Client: What is the target?

Consultant: It is a VOC domain-containing protein from Chloroflexota, and the sequence may cover just one domain. The site spans several strands, their neighbouring loops and some helical surface, mixing hydrophobic and charged side chains.

Client: This is the target sequence: MMRFKHYTIAVHDLGSAVQNYKNLFGMDALNEPQHNDIGNFDSVSMGYEGKTVLQLIQSSSEDTPVARLMRDRVNEFNPHGEGVYLLAFEADDPEELAHNIESHGGRITRIPGSTNFFVHPTSSNFGFMEIFPTPK

And this is the starting design, an 89-residue minibinder: MKKVRVIVRMDEDLVEYDPDMPGFVSVKLEDGIVLAFIPFVDENGEPYYKIPSGNNDNGLYDDEELKMLKEDLEKLKKKKGVTVTMEEE

Modelled complex:
Amino acid sequence: MMRFKHYTIAVHDLGSAVQNYKNLFGMDALNEPQHNDIGNFDSVSMGYEGKTVLQLIQSSSEDTPVARLMRDRVNEFNPHGEGVYLLAFEADDPEELAHNIESHGGRITRIPGSTNFFVHPTSSNFGFMEIFPTPK
Amino acid sequence: MKKVRVIVRMDEDLVEYDPDMPGFVSVKLEDGIVLAFIPFVDENGEPYYKIPSGNNDNGLYDDEELKMLKEDLEKLKKKKGVTVTMEEE
């Protein structure tokens, strides 16, 4: 079984986006900005009463996966290429799910040393998905 | 407890760039498993790669986490032109 965990939104200015979500939707910033040293971005979890709804993320440089996606997405109505970046799901048995995807011709890309994997966008109608194990 | 960063260098012919997964590259192992990496370029213009976060947001691995990673890294190292470096924080 697979369940929704949260999604991430790539933004141009993290501080402004955090304030925007507080003002418009009454969300709380559930943590101080956290730096992800692997993807080289900063993030803030937004939600209500300690429960995360989404993460706002801002790239720290121009050569990150986040920054590359944003550049590809720029257009006249979205001058910074902001938008949904990643859909995070939990699976009770990630390996069983991975095998089921592959047995039906789907594509995955595995993360070394982790049970987490990405579902290739062409297999999920271009929803970029990462599968996490359900917490025990 | 000591933690290390893991940096991978690979010959470019081992790495596939995928236009549908922007910002990631993949390496296909002999058993058909496909691994994801994040490409970077060093100050000399040479590529290097980091392992995506998964459940590890800061990219620092302790001894227990390294044991889980080591099996995959050993499969990767069987390919010619792969170097794995571990750097203490």

How should I read your answers?

Consultant: Every structure, contact and outcome here is computed rather than measured. Edits are always to the binder, and each variant is built on the running best and compared with it.

Client: What does D18H+F24V+G54I+D57H do?

Consultant: It is predicted to weaken binding sharply, leaving no reliable pose. The edits remove the carboxylate that pairs with target Arg107 and the ring resting on target Phe118 and Phe128, and add bulk at a loop glycine. Any of these could be responsible.

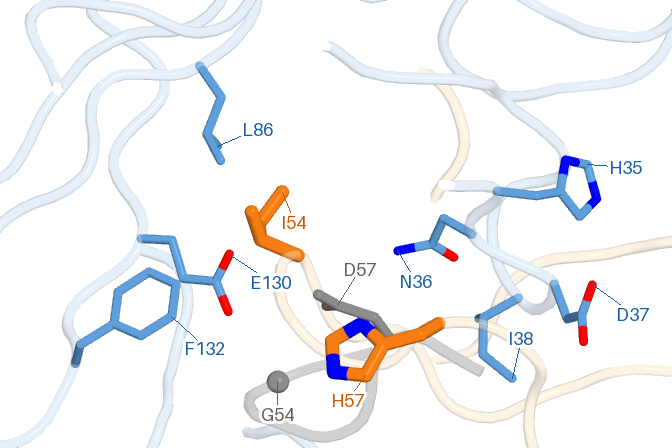
G54I and D57H are overlaid near target Asp37, Ile38, Glu130 and Phe132, with old side chains gray, new ones orange and target residues blue. These views use one predicted model apiece and draw its polar contacts as dashes; the description keeps to bonds found in a majority of the models.

Client: And F40W+D57N+L69Q?

Consultant: The modelled interaction gets weaker. Binder Trp40 reaches target Asn40 and Asp63, but position 57 loses its backbone hydrogen bond to target Asp37. In the binder's helix, polar Gln69 leaves target Pro112 for Gly113 through Thr115, possibly sacrificing useful hydrophobic packing.

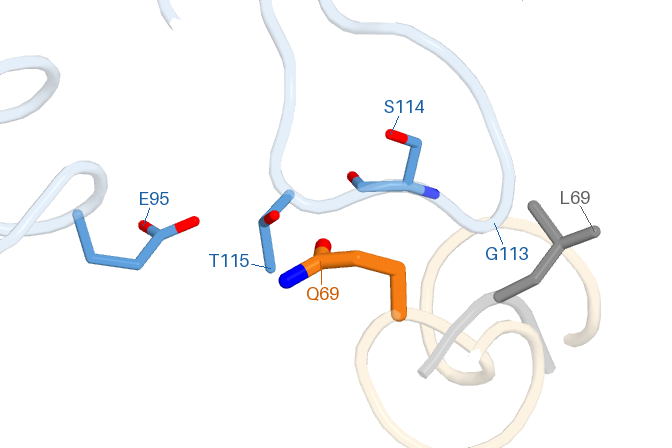
L69Q is overlaid beside target Gly113, Ser114 and Thr115.

Client: What about F37R?

Consultant: Predicted affinity falls steeply, and the binder has no dependable placement. Its Phe37, on the third strand, lies against target Pro112. Aromatic rings pack well on proline, and a flexible, charged arginine probably cannot replace that surface or support the binder's fold as well.

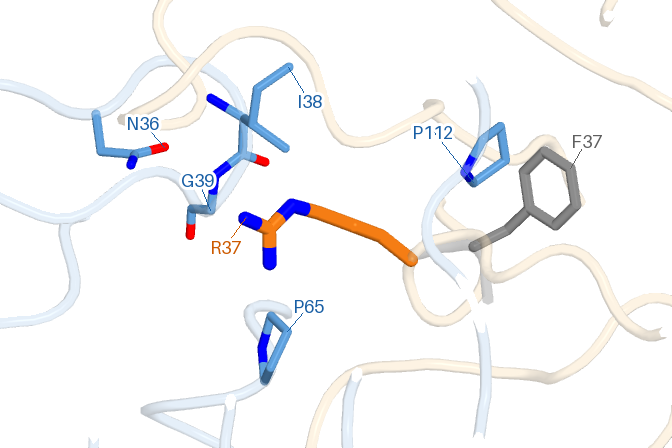
F37R is overlaid near target Ile38, Pro65 and Pro112.

Client: How does R5H+D18T+P22Y+L35I fare?

Consultant: The predicted effect is neutral, so the starting design stays. Binder Thr18 keeps the hydrogen bond to target His120 but cannot form a salt bridge with Arg107; binder Glu16 takes that over, perhaps compensating. Binder Tyr22 and Ile35 retain their predecessors' packing on target Leu69 and Pro112, respectively.

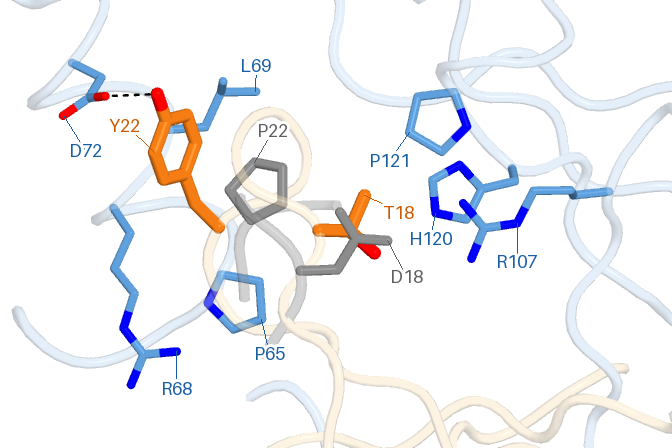
P22Y and D18T appear with target Leu69, Arg107, His120 and Pro121.

Client: What happens with F24M+D57N+N58Q+G59S?

Consultant: Predicted affinity hardly moves. Binder Met24 covers target Phe118 and Phe128 as phenylalanine does, suggesting that another sizeable hydrophobic side chain can serve. Binder Asn57 trades the backbone bond with target Asp37 for a hydrogen bond to Asn36, while the other edited residues contribute little contact.

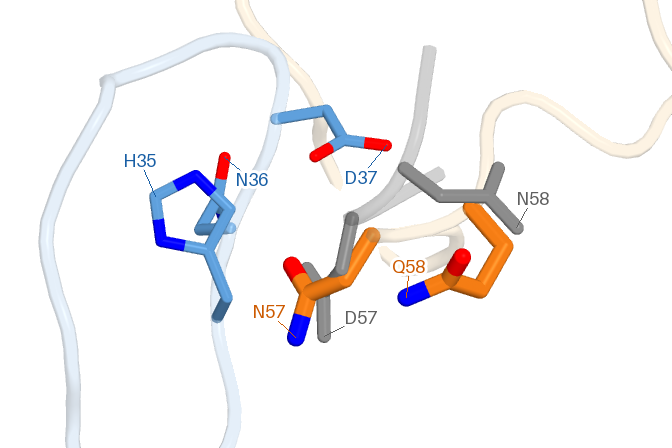
D57N and N58Q sit near target His35, Asn36 and Asp37.

Client: And V34I+L35Y+D72I?

Consultant: That is predicted to weaken binding. Binder Ile34 preserves the backbone pairing with target Arg110, and Tyr35 spreads over target Arg110 and Pro112. However, binder Ile72 cannot make aspartate's hydrogen bond to the backbone of target Gly113, and binder Leu69 slips off Pro112. A loosened helix contact may be the cost.

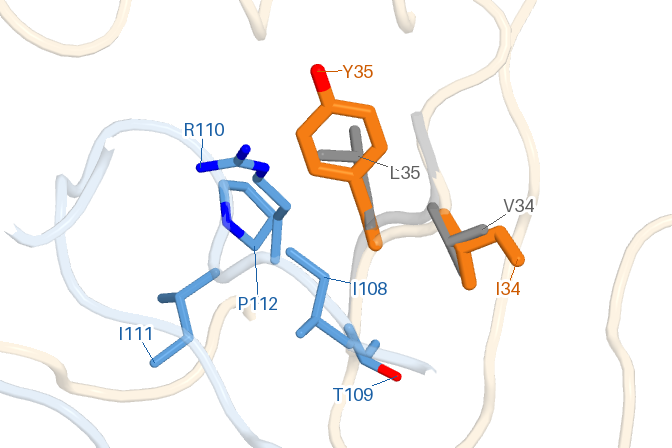
L35Y and V34I are drawn along target Ile108 through Pro112.

Client: What does D20Y+G23Y+G59V give?

Consultant: The modelled interaction stays much the same. In a binder loop, Tyr20 adds packing on target His120, and Tyr23 reaches target Pro65 and Tyr85. Hydrogen bonds to target Asn36 and Asp37 disappear, which may cancel the benefit.

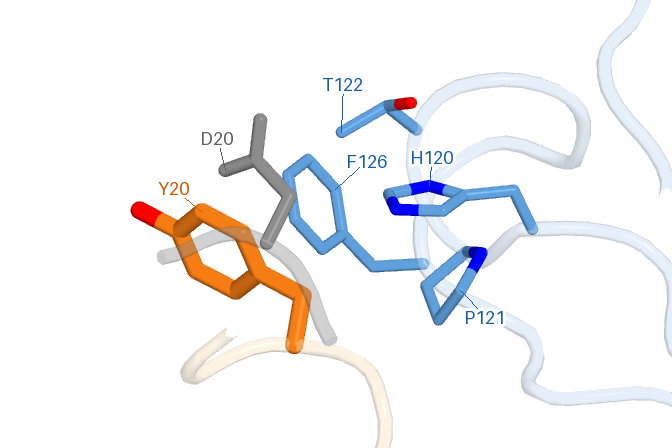
D20Y appears beside target His120, Thr122 and Phe126.

Client: How about D20R+M21L+P39R+L69S?

Consultant: The predicted effect is strongly negative, with no trustworthy pose. Binder Met21 normally nestles among target Thr109, Phe118, His120, Pro121 and Phe128, where branched leucine may fit poorly. Arginine at 39 also puts positive charge near target Arg68, and serine at 69 removes hydrophobic bulk from beside target Pro112. The individual costs cannot be separated.

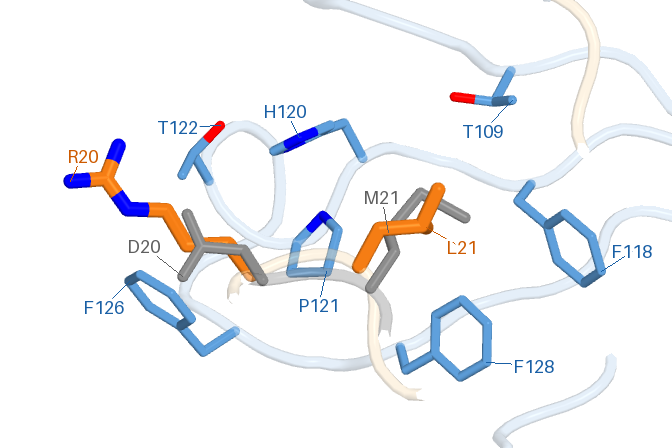
M21L and D20R are shown with target Phe118, His120, Pro121, Phe126 and Phe128.

Client: What about P52V?

Consultant: Predicted affinity falls. Binder Val52 packs on target Ile111 and Phe118 just as proline does, so the contacts do not explain the drop. Proline's ring may help hold this loop in shape.

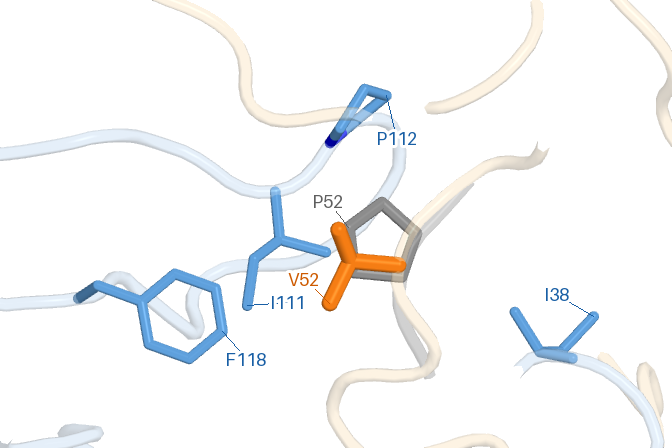
P52V is shown near target Ile111 and Phe118.

Client: And P22Q+A36V+K50R+L69A?

Consultant: The modelled interaction gets much weaker, and the pose becomes uncertain. Binder Ala36 sits against target Thr109 and Phe118 while its backbone pairs with Arg110, so valine might crowd it. Alanine at 69 also has less reach toward target Pro112, and position 22 loses its rigid proline beside target Leu69. No single cause is isolated.

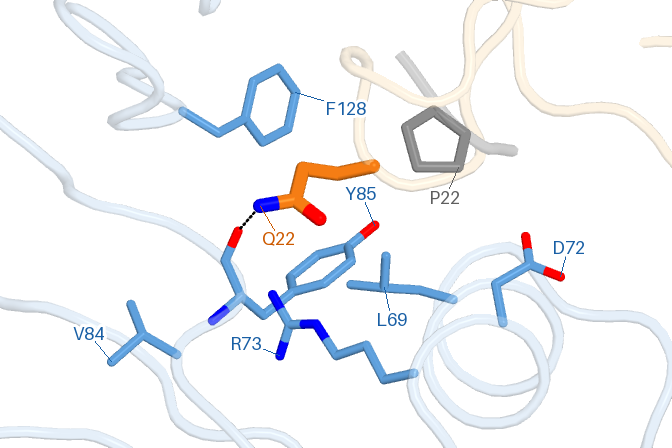
P22Q appears among target Leu69, Arg73, Tyr85 and Phe128.

Client: What comes of D20S+P22Q+G54S+D57R?

Consultant: It is predicted to strengthen binding and becomes the running best. Binder Gln22 keeps the packing on target Leu69, extends to Tyr85 and Phe128, and hydrogen-bonds with Tyr85, so glutamine can evidently fit here. Binder Ser54 hydrogen-bonds to target Glu130, Arg57 to target Gln34, and Ser20 shifts from target Thr122 to Pro121. Together these gains seem to outweigh losses such as binder Asp18's salt bridge.

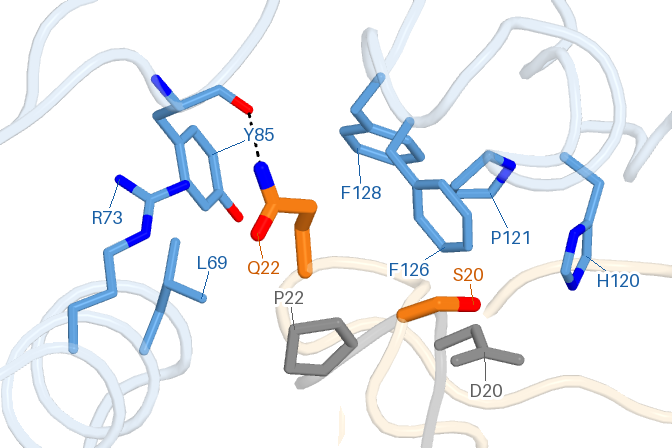
P22Q and D20S are drawn with target Leu69, Tyr85, Pro121, Phe126 and Phe128.

Client: What does V34E do?

Consultant: Predicted affinity is essentially unchanged, and the edit is left out. Binder Glu34 keeps the backbone pairing with target Arg110 and forms a salt bridge with Arg107, as does binder Glu16. Binder Leu35 loses its packing on target Arg110. Charge pairs often yield little when both partners must shed water, which may apply here.

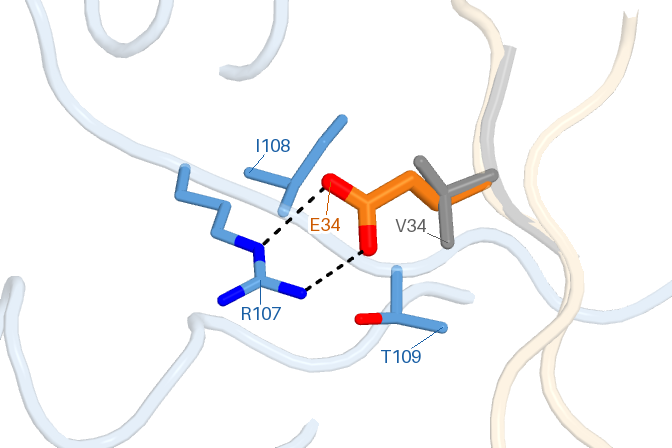
V34E is shown beside target Arg107, Ile108 and Thr109.

Client: And N56E?

Consultant: The modelled interaction gets stronger, making this the running best. Binder Asn56 only grazes target Ile38, whereas the longer, negative glutamate forms a salt bridge with target Lys5. Binder Pro52 also regains target Phe118, although Ser54 loses its bond to target Glu130. The edit itself earns the credit, plausibly by anchoring the loop.

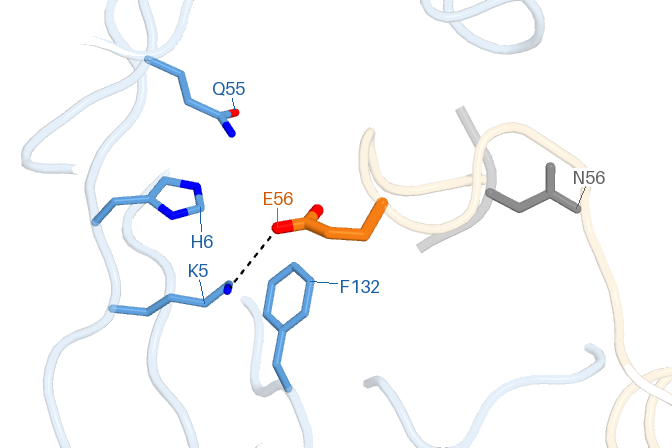
N56E is overlaid near target Lys5, His6, Gln55 and Phe132.

Client: How does V34W fare?

Consultant: The predicted effect is negative. Binder Trp34 adds packing on target Arg107 and Thr109, but binder Leu35, Ala36 and Pro52 lose theirs on target Arg110, Thr109 and Phe118, respectively. Since the slimmer glutamate is tolerated, the bulky ring may be disturbing how the strand sits.

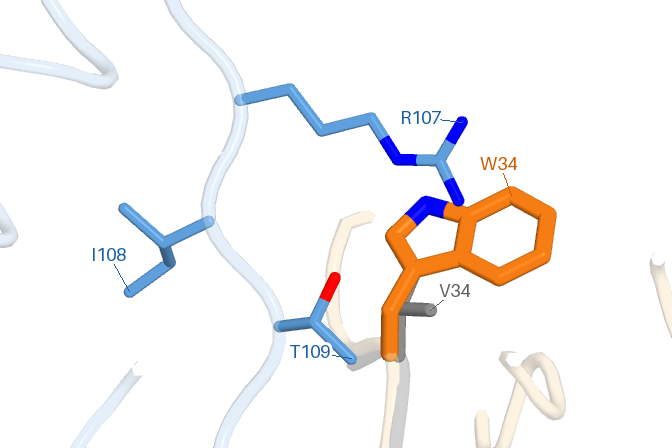
V34W is drawn next to target Arg107, Ile108 and Thr109.

Client: What about A36L+I38F+E56N+N58S?

Consultant: Predicted affinity drops heavily. Restoring asparagine at 56 undoes a favourable edit and removes the salt bridge to target Lys5, while binder Ser58 gives up hydrogen bonds to the backbone of target His35 and Asp37. The larger binder Leu36 and Phe38 keep their contacts, but Met21 and Pro52 lose some packing, so crowding may contribute.

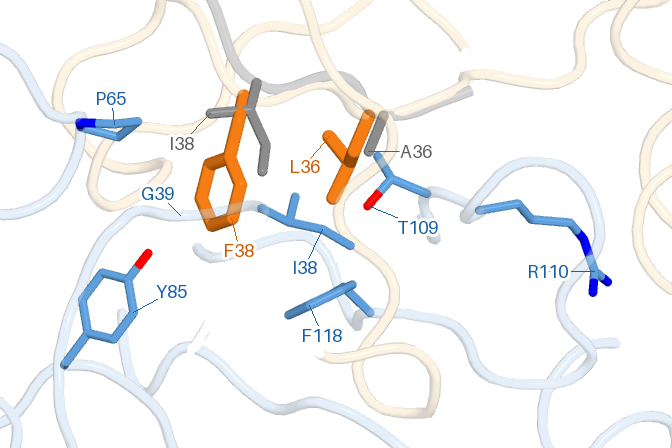
A36L and I38F appear with target Ile38, Pro65, Thr109 and Phe118.

Client: And G59N?

Consultant: It is predicted to leave binding about the same, so glycine stays. Binder Asn59 packs on target Ile38, which glycine only brushes, but neighbouring Asn58 loses its hold on target Asn36 and Asp37. The loop seems simply to exchange contacts.

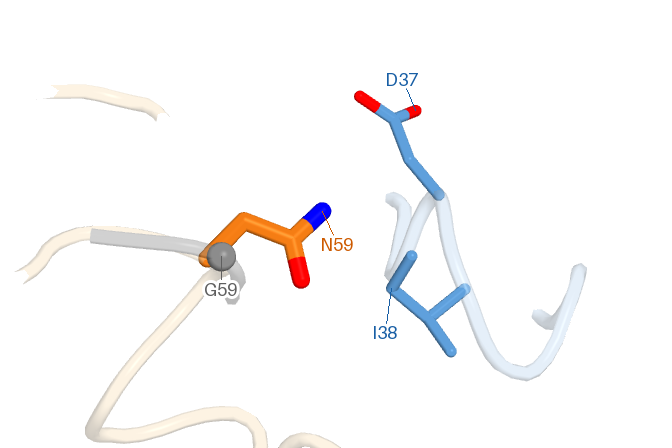
G59N is shown near target Asp37 and Ile38.

Client: What does L35M+F40Y+S53T do?

Consultant: The predicted effect is negligible, and the running best stands. Binder Tyr40, with its added hydroxyl, hydrogen-bonds to the backbone of target Ile38 and Gly39, and Thr53 behaves like serine. Binder Met35 keeps target Pro112 but loses Arg110, and packing on target Thr109 and Phe118 thins, possibly offsetting the new bonds.

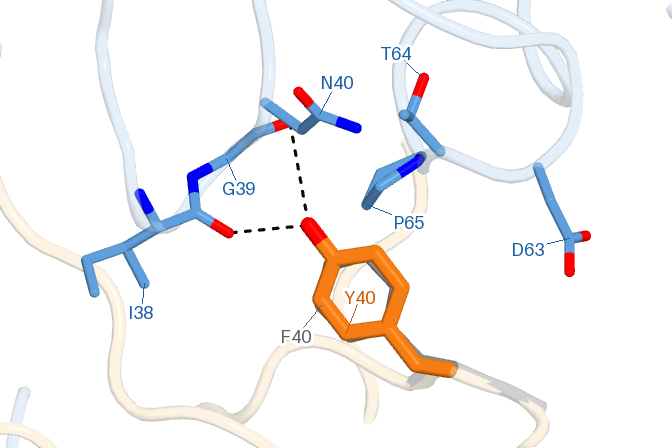
F40Y is drawn near target Ile38, Gly39, Asp63 and Pro65.

Client: How about S26T+V34E+N58P?

Consultant: Predicted affinity rises, and this becomes the running best. On the binder's second strand, Thr26 brings an extra methyl group and packs on target Thr109. Binder Glu34 again pairs with target Arg107. Binder Pro58 surrenders asparagine's hydrogen bonds but may stiffen its loop. Because V34E alone is neutral on an earlier design, the gain probably involves the other edits or their combination.

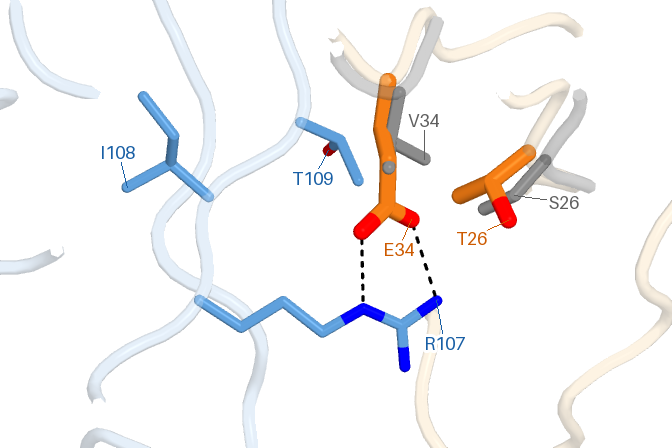
V34E and S26T appear alongside target Arg107, Ile108 and Thr109.

Client: Which design is best overall?

Consultant: That last variant, which carries D20S+P22Q+S26T+V34E+G54S+N56E+D57R+N58P. It has a confidently modelled interface and much higher predicted affinity than the start.

Its sequence is: MKKVRVIVRMDEDLVEYDPSMQGFVTVKLEDGIELAFIPFVDENGEPYYKIPSSNERPGLYDDEELKMLKEDLEKLKKKKGVTVTMEEE

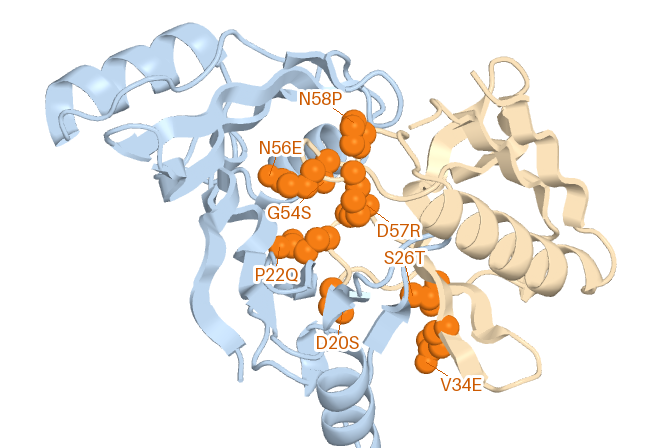
The whole final complex shows the target in pale blue, the binder in pale orange and side chains that differ from the start as orange spheres.

Client: So what does this target want from a binder?

Consultant: The predictions favor a strand whose backbone, at binder positions 34 and 36, pairs with target Arg110. Around target Pro112 they favor hydrophobic side chains, namely binder Phe37, Leu35, Ile51 and Leu69, with Asp72 bonding to the backbone of target Gly113. Binder Met21, Phe24 and Pro52 cover the hydrophobic patch that includes target Phe118 and Phe128, Gln22 combines packing with hydrogen bonds at target Tyr85, and Thr26 rests on target Thr109.

Around the rim, they favor glutamate at binder position 56, the one gain isolated by a single edit. In the final model it contacts target Gln55 and Phe132 instead of Lys5, so its value may not depend on one salt bridge. That model also pairs binder Arg57 with target Glu130, and binder Glu16 and Glu34 with target Arg107.

The predictions most clearly argue against arginine at binder position 37, tryptophan at 34 and valine at 52. Enlarging binder Ala36 and replacing its Leu69 with something small or polar also look risky, though those edits appear only in combinations.